The starting design was a 72-residue helical minibinder, set against a Rieske (2Fe-2S) protein from a Halobacteriales archaeon.

Target sequence: MTQVLICHVDELPVGERKIVELEGKSIGVFNIEGKYYAASNTCPHRGGPVCTGRVGNELLADFVGVGLRVKEHFGPNLVLACPWHGWEFNMETGVHLGDPQISLPVYTVTVQDKEIFIEI

Starting design: QYLFEGLSQEEARELFKRLFADFIERFELSEKAVDEVFDQLIFPYSFMKFPKNYMYRLAKNQLRNLIRRLRQ

Predicted complex (target, then binder):
């Protein structure tokens, strides 16, 4: 495991993300409500820029009634949705929400002396 | 349980439009654009082994992507 300096915490405020190139890898680094996440910016589907996608809580749909009516609500898990084909990955684990045998690489983010590092 | 199981493409398209009718109206998405998104970017994945709930989210994500493209 190698720690790589990304930036100072002031350079990645809450709600922001950075896409960086590290050791031939495109990686997204996120600050979501004060917690840092890092994931590969290469979607395992067809290589789309997954870290440019929407981040939010997992949408859950309850199908109700004889006709197909849907009640939507949000679960506790944060997900990242690729902008190309809408594939969703758990932000913590990188696991695809439709097929658990598919995953996106995720990386540990650490903060030391107000500097943000990724372990690769 | 698969969202479009047993449906022709035409039947699946109509189900999709019914499920997302309020969303399509709210964002004023044209029928042509919605049909193209369904036919090209949603229905091809109907044969994968994605759970019903996940396929619903995939479909909604494609509509959100359409909105993003139209507003750039």
């Amino acid at each position: 495991m190698t720690q790589v300096l990304i930036c100072h915490v002031d350079e990645l405020p809450v709600g922001e993300r950075k896409i960086v190139e590290l050791e031939g890898k495109s990686i997204g680094v996120f600050n979501i409500e004060g917690k840092y996440y890092a994931a590969s910016n290469t979607c395992p589907h067809r290589g789309g820029p997954v870290c440019t996608g929407r981040v939010g809580n997992e949408l859950l749909a309850d199908f109700v009634g004889v006709g197909l009516r849907v009640k939507e609500h949000f679960g506790p898990n944060l997900v990242l949705a690729c902008p190309w084909h809408g594939w969703e990955f758990n932000m913590e684990t990188g696991v695809h929400l439709g097929d658990p045998q598919i995953s996106l690489p995720v990386y540990t983010v650490t903060v030391q002396d107000k500097e943000i590092f990724i372990e690769i | 349980q698969y969202l479009f199981e047993g449906l022709s493409q035409e039947e699946a398209r109509e189900l999709f439009k019914r499920l997302f009718a309020d969303f399509i109206e709210r964002f004023e998405l044209s029928e042509k654009a919605v049909d193209e998104v369904f036919d090209q970017l949603i229905f091809p994945y109907s044969f994968m082994k994605f759970p019903k709930n996940y396929m619903y989210r995939l479909a909604k994500n494609q509509l959100r992507n359409l909105i993003r493209r139209l507003r750039q």

None of these binders was made or assayed, so every structure and binding effect here is a prediction.

Helix 3 supplied most of the interface, lying across the target's strand residues Leu59, Ala61, Glu72, Gly86 and Glu88 and reaching the neighbouring loops. On one side, helix 1 touched the target's loop at Leu68. On the other, helix 2 and the loop after it met the target's His45, His85, Trp87, His96 and Gly98.

The first mutant combined Leu19 to Tyr with Tyr54 to Phe and was predicted to be a stronger binder than the starting design. In helix 1, Leu19 had touched only the target's Leu68, whereas tyrosine lay against Phe63, Val66, Gly67 and Val70 and hydrogen-bonded to the Gly67 backbone. Nearby, the binder's Leu15 and Arg18 met the same loop, and its Asp22 formed a salt bridge with the target's Arg69. In helix 3, Phe54 gave up the tyrosine's hydrogen bonds to the target's Glu88 and His96 but stayed against His96, Leu97 and Gly98. The fuller grip by helix 1 was a plausible cause, though neither substitution was tried alone. This mutant became the parent sequence, the base for further changes.

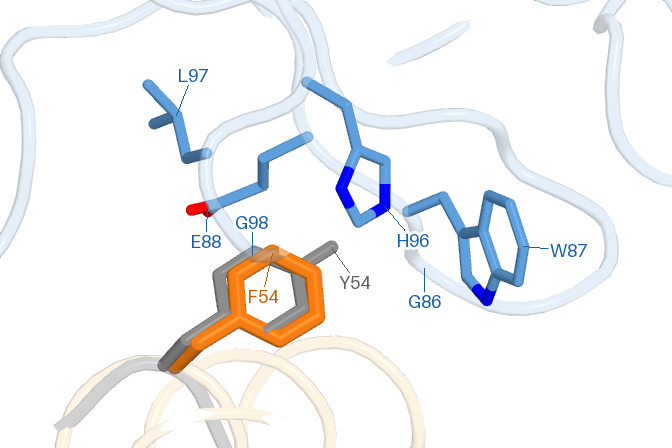
Tyr54 to Phe near the target's His96, Leu97 and Gly98, with the old side chain gray, the new one orange and target residues blue. Here and below, any dashes link polar atoms that lie close in one sampled model; the text counts only contacts that most of the models share.

After Arg68 to Ser, the binder was expected to hold the target about as tightly as the parent sequence did. This helix 3 arginine had only grazed the target's Pro83, and serine made no lasting contact, so little seemed at stake. The parent sequence was kept.

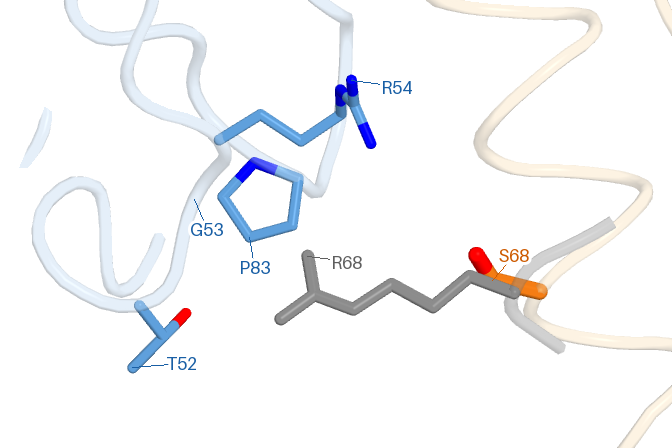
Arg68 to Ser, with the target's Arg54 and Pro83.

The next mutant carried Phe50 to Pro and Leu58 to Phe, and predicted binding was greatly diminished. The binder's loop residue Phe50 had rested on the target's Trp87, His96 and Gly98, while proline just brushed Gly98. Position 58 in helix 3 made only glancing contact with either side chain. The binder's Met48 shifted from the target's Trp87 to Asp99, Pro51 left Gly98, and Asn61 lost its hydrogen bond to the Gly86 backbone. Removing the ring at 50 probably hurt, but the added bulk at 58 could have contributed. Both were dropped.

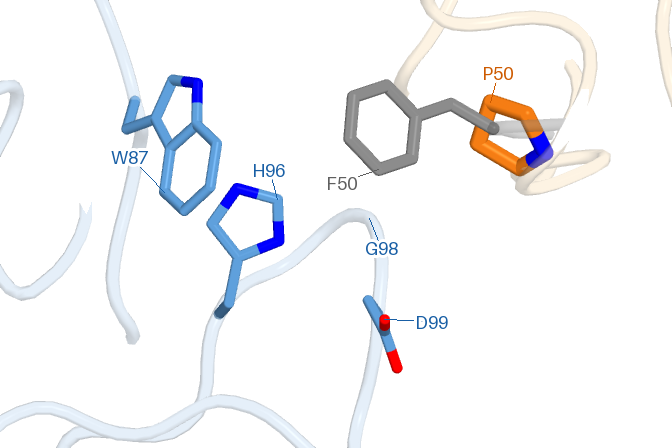
Phe50 to Pro, with the target's Trp87, His96, Gly98 and Asp99.

With Leu15 to Met, the binder underperformed the parent sequence in predicted binding. Methionine still touched the target's Val66, but the binder's Arg18 lost contact with Gly67 and its Tyr19 with Val66. Compact, branched leucine may have seated helix 1 better than a longer, more flexible chain, and it was retained.

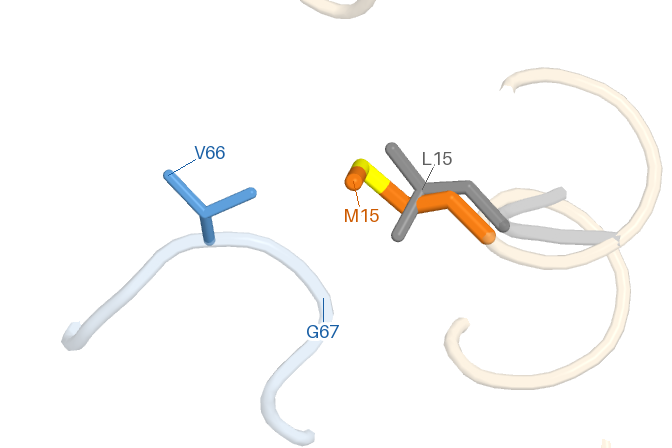
Leu15 to Met beside the target's Val66 and Gly67.

The Tyr45 to Ala mutant, set against the parent sequence, was a stronger binder in the prediction. This helix 2 tyrosine had leaned on the target's His45, His85 and Trp87, and alanine made no persistent contact. The contacts did not explain the gain, although the ring may have fitted awkwardly there. Ala45 was carried forward.

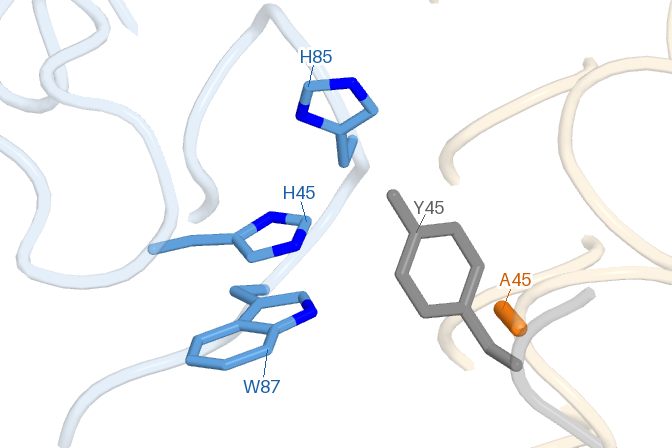
Tyr45 to Ala, with the target's His45, His85 and Trp87.

After Glu10 to Asp, the computed hold on the target was about the same. Neither acidic side chain engaged the target from this position in helix 1, and the substitution was not adopted.

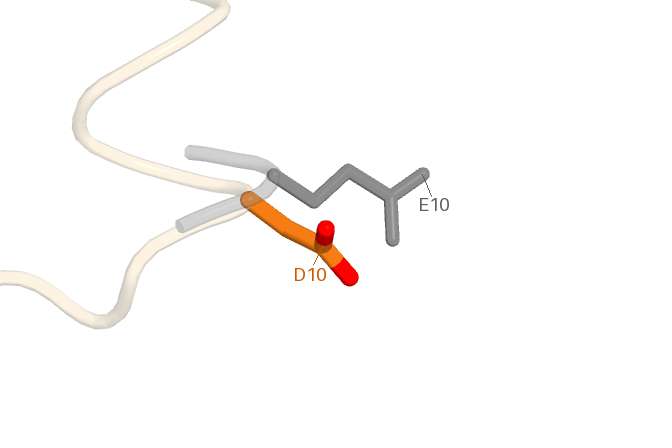
Glu10 to Asp, with no target residue near enough to draw.

Another mutant paired Tyr56 to Ala with Arg64 to Leu, both in helix 3, and predicted binding fell sharply. It could not be placed reliably on the target, so its new contacts were unknown. Tyr56 had covered the target's Leu59, Ala61, Phe63 and Val70 and hydrogen-bonded to Glu72, while Arg64 had sat against the target's like-charged Arg54. Losing a ring so well suited to a nonpolar patch with an acidic edge was the likelier cause, but the two effects were not separated. Neither substitution was kept.

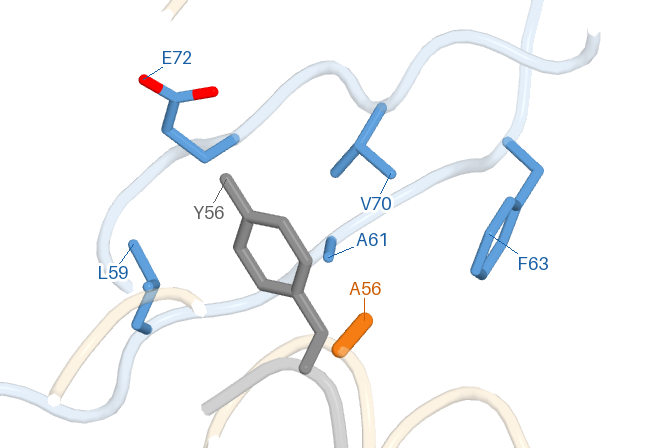
Tyr56 to Ala, with the target's Leu59, Ala61, Phe63, Val70 and Glu72.

Carrying Tyr19 to Leu and Phe54 to Tyr, the binder was predicted to fall far short of the parent sequence. These reversed the first mutant's substitutions. Leu19 returned to the target's Leu68, and the contacts of the binder's Leu15, Arg18 and Asp22 with that loop disappeared. Tyr54 recovered its hydrogen bonds to the target's His96 and Glu88 backbone, which evidently did not compensate. Tyr19 and Phe54 stayed.

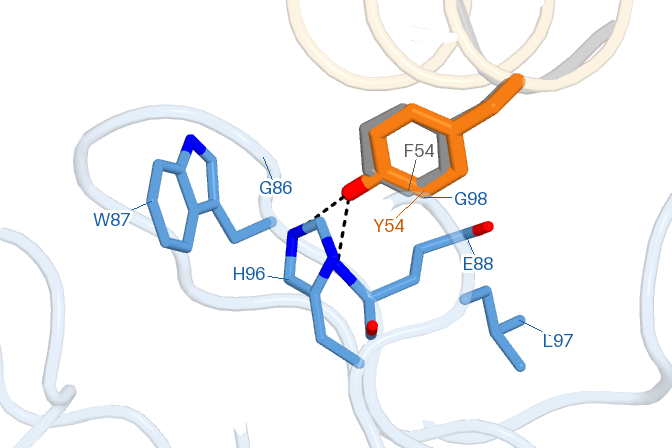
Phe54 to Tyr, with the target's Glu88, His96, Leu97 and Gly98.

The Gln62 to Met mutant was modelled as a much weaker binder than the parent sequence. In helix 3, methionine kept glutamine's packing against the target's His85 but could not make its hydrogen bond to that residue's backbone. The binder's Leu58 gained contact with the target's Gly86, while Met48 lost Trp87. Those losses may have mattered in this sequence, and the mutant was set aside.

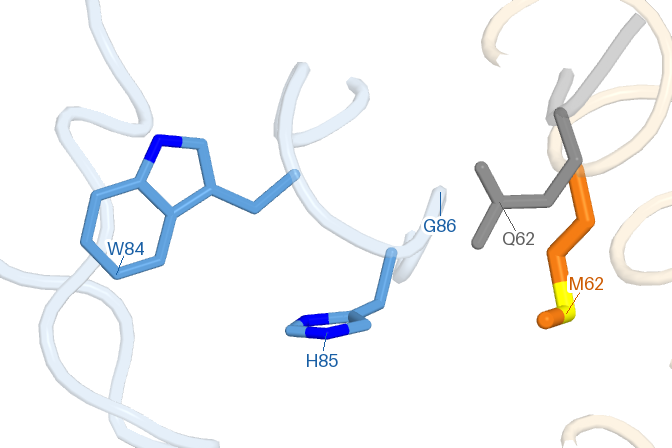
Gln62 to Met beside the target's Trp84, His85 and Gly86.

After Arg57 to Ile, the binder was predicted to hold the target more tightly than the parent sequence did. In helix 3, arginine had formed salt bridges with the target's Glu58 and Glu88 and a hydrogen bond to the Leu59 backbone. Isoleucine kept only the packing on Leu59. The binder's Leu58 now settled on the target's Gly86 and Trp87, though Tyr56 left Leu59 and Arg64 stopped packing on Arg54. Exposed salt bridges often yield little once the cost of shedding water is paid, and a compact nonpolar residue may have let the helix sit better. Ile57 joined the parent sequence.

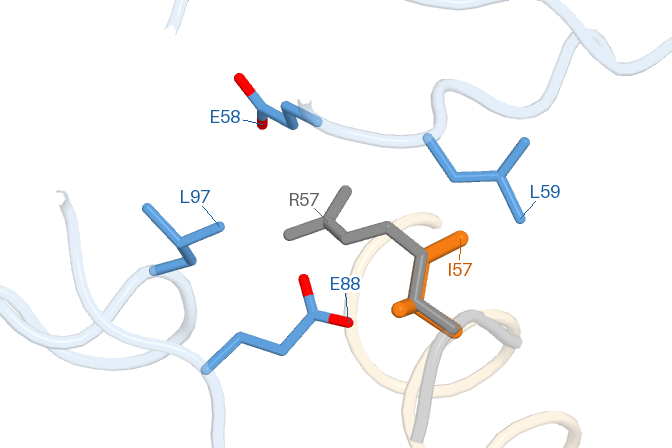
Arg57 to Ile, with the target's Glu58, Leu59, Glu88 and Leu97.

The following mutant combined Glu28 to Gly with Gln62 to Met, and predicted binding was enhanced. The binder's loop position 28 had no stable target contact before or after. Met62 again stayed against the target's His85 without the backbone hydrogen bond, but this time Met48 kept its contact with Trp87. Since Met62 alone had fared badly, the difference may have come from Ile57, now present, or from glycine easing the binder's loop. The contacts could not settle this. Both substitutions were carried forward.

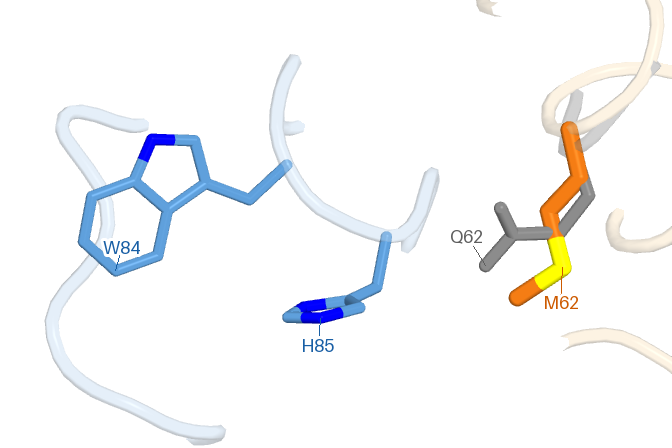
Gln62 to Met, with the target's Trp84 and His85.

With Phe47 to Gly and Lys49 to Gly, the binder roughly matched the parent sequence in computed binding. Neither position, in helix 2 and the following loop, engaged the target before or after. The binder's Arg68 gained a hydrogen bond to the target's Pro83 backbone, to no apparent benefit. The parent sequence stood.

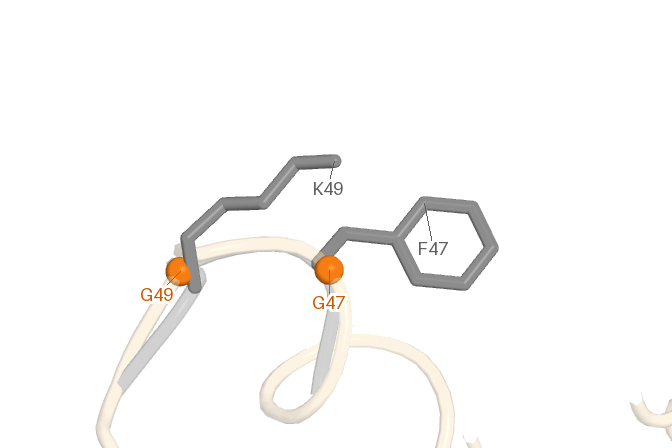
Phe47 to Gly and Lys49 to Gly, with no target residue within drawing range.

The Ile67 to Val mutant was a far weaker predicted binder than the parent sequence. Neither side chain held a target contact from this site in helix 3, and the only loss was between the binder's Tyr19 and the target's Val66. That hardly explained so large a drop, though isoleucine may have supported the binder's own helix packing. Ile67 was kept.

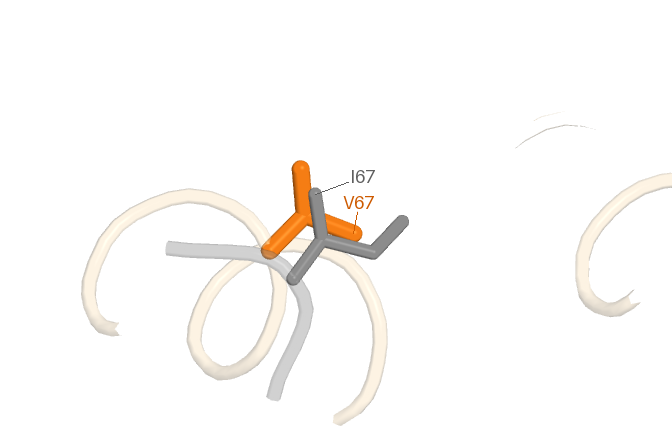
Ile67 to Val, with no target residue close by.

After Lys49 to Gly alone, the binder was expected to grip about as tightly as the parent sequence. This loop position again stayed clear of the target, consistent with the earlier double glycine mutant. Lys49 remained.

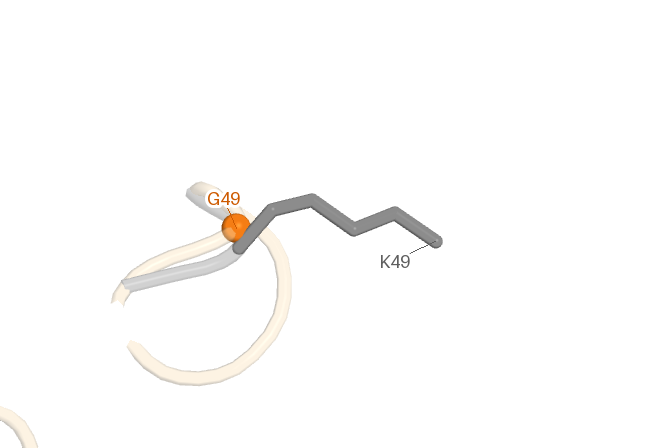
Lys49 to Gly, with no target residue near enough to show.

A further mutant carried Pro51 to Gln and Asn65 to Phe, and predicted binding was severely diminished. No reliable binding arrangement emerged. The binder's Pro51 had rested on the target's Gly98, and Asn65 in helix 3 had hydrogen-bonded to the Pro83 backbone. Losing proline could have loosened the binder's loop, or a rigid ring at 65 could have crowded the target. Both were discarded.

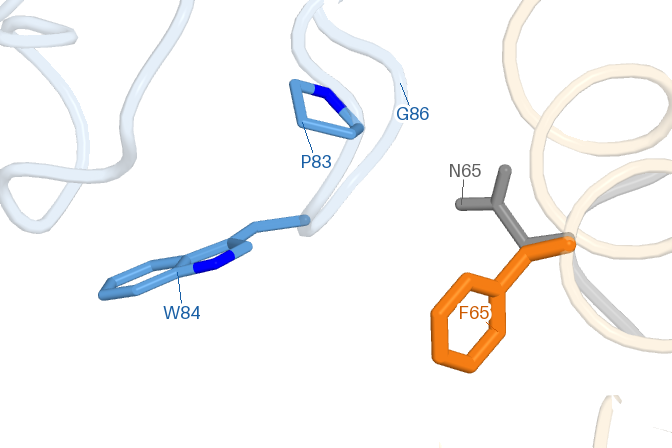
Asn65 to Phe, laid onto the parent sequence's pose, with the target's Pro83, Trp84 and Gly86.

Bearing Asp22 to Tyr and Asn65 to Met, the binder performed about as well as the parent sequence in the prediction. In helix 1, Tyr22 replaced the salt bridge to the target's Arg69 with packing on it and a hydrogen bond to Glu72. Met65 traded the Pro83 hydrogen bond for contact with the target's Trp84 and His85. Both polar contacts thus seemed replaceable, at least together, but the mutant was not adopted.

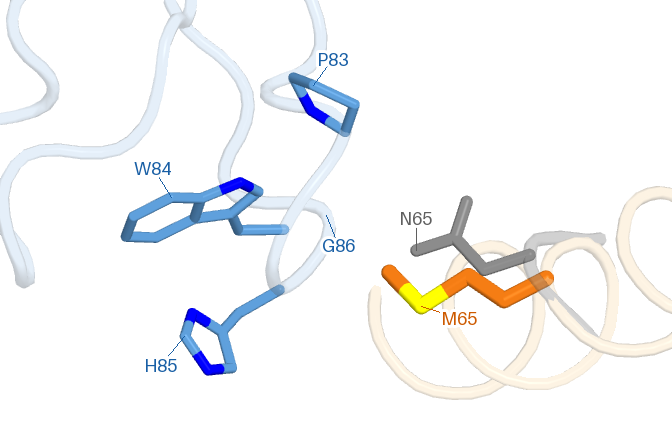
Asn65 to Met, with the target's Pro83, Trp84, His85 and Gly86.

The best design overall carried Leu19 to Tyr, Glu28 to Gly, Tyr45 to Ala, Tyr54 to Phe, Arg57 to Ile and Gln62 to Met. It had a confidently modelled interface and was predicted to bind far better than the starting design.

Final design: QYLFEGLSQEEARELFKRYFADFIERFGLSEKAVDEVFDQLIFPASFMKFPKNFMYILAKNMLRNLIRRLRQ

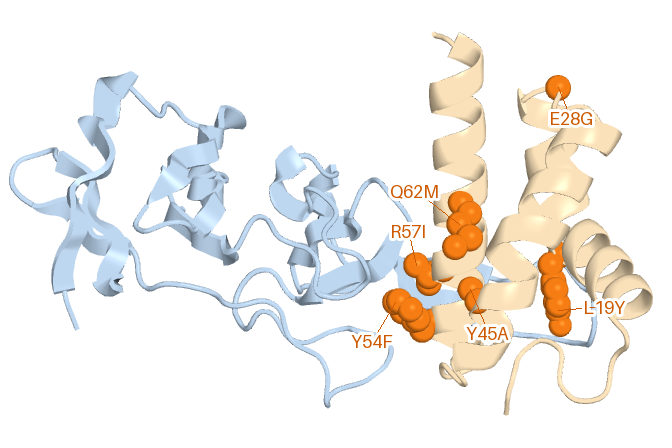
The whole final complex, with the target pale blue, the binder pale orange and side chains that differ from the start as orange spheres.

The predictions favored a binder that covered the target's nonpolar patches with well-fitted side chains. At the target's Phe63 to Val70 loop, that meant Leu15 and Tyr19, with Tyr56 alongside reaching Glu72. At the target's Trp87 and His96 to Gly98, it meant Phe50, Pro51 and Phe54, although all these aromatic residues and the proline were tested only in paired substitutions. Between the patches, isoleucine at 57 was favored over arginine against the target's Leu59, and the binder's Asn53 and Asn61 supplied hydrogen bonds to the target's backbone. Alanine was favored over tyrosine at binder position 45, while Met62 succeeded only in the company of Ile57 and Gly28. Binder positions 10, 47, 49 and 68 tolerated the changes tried. The predictions argued against methionine at 15, against stripping the rings from 19, 50 or 56, and against shortening Ile67, even though it made no lasting contact with the target.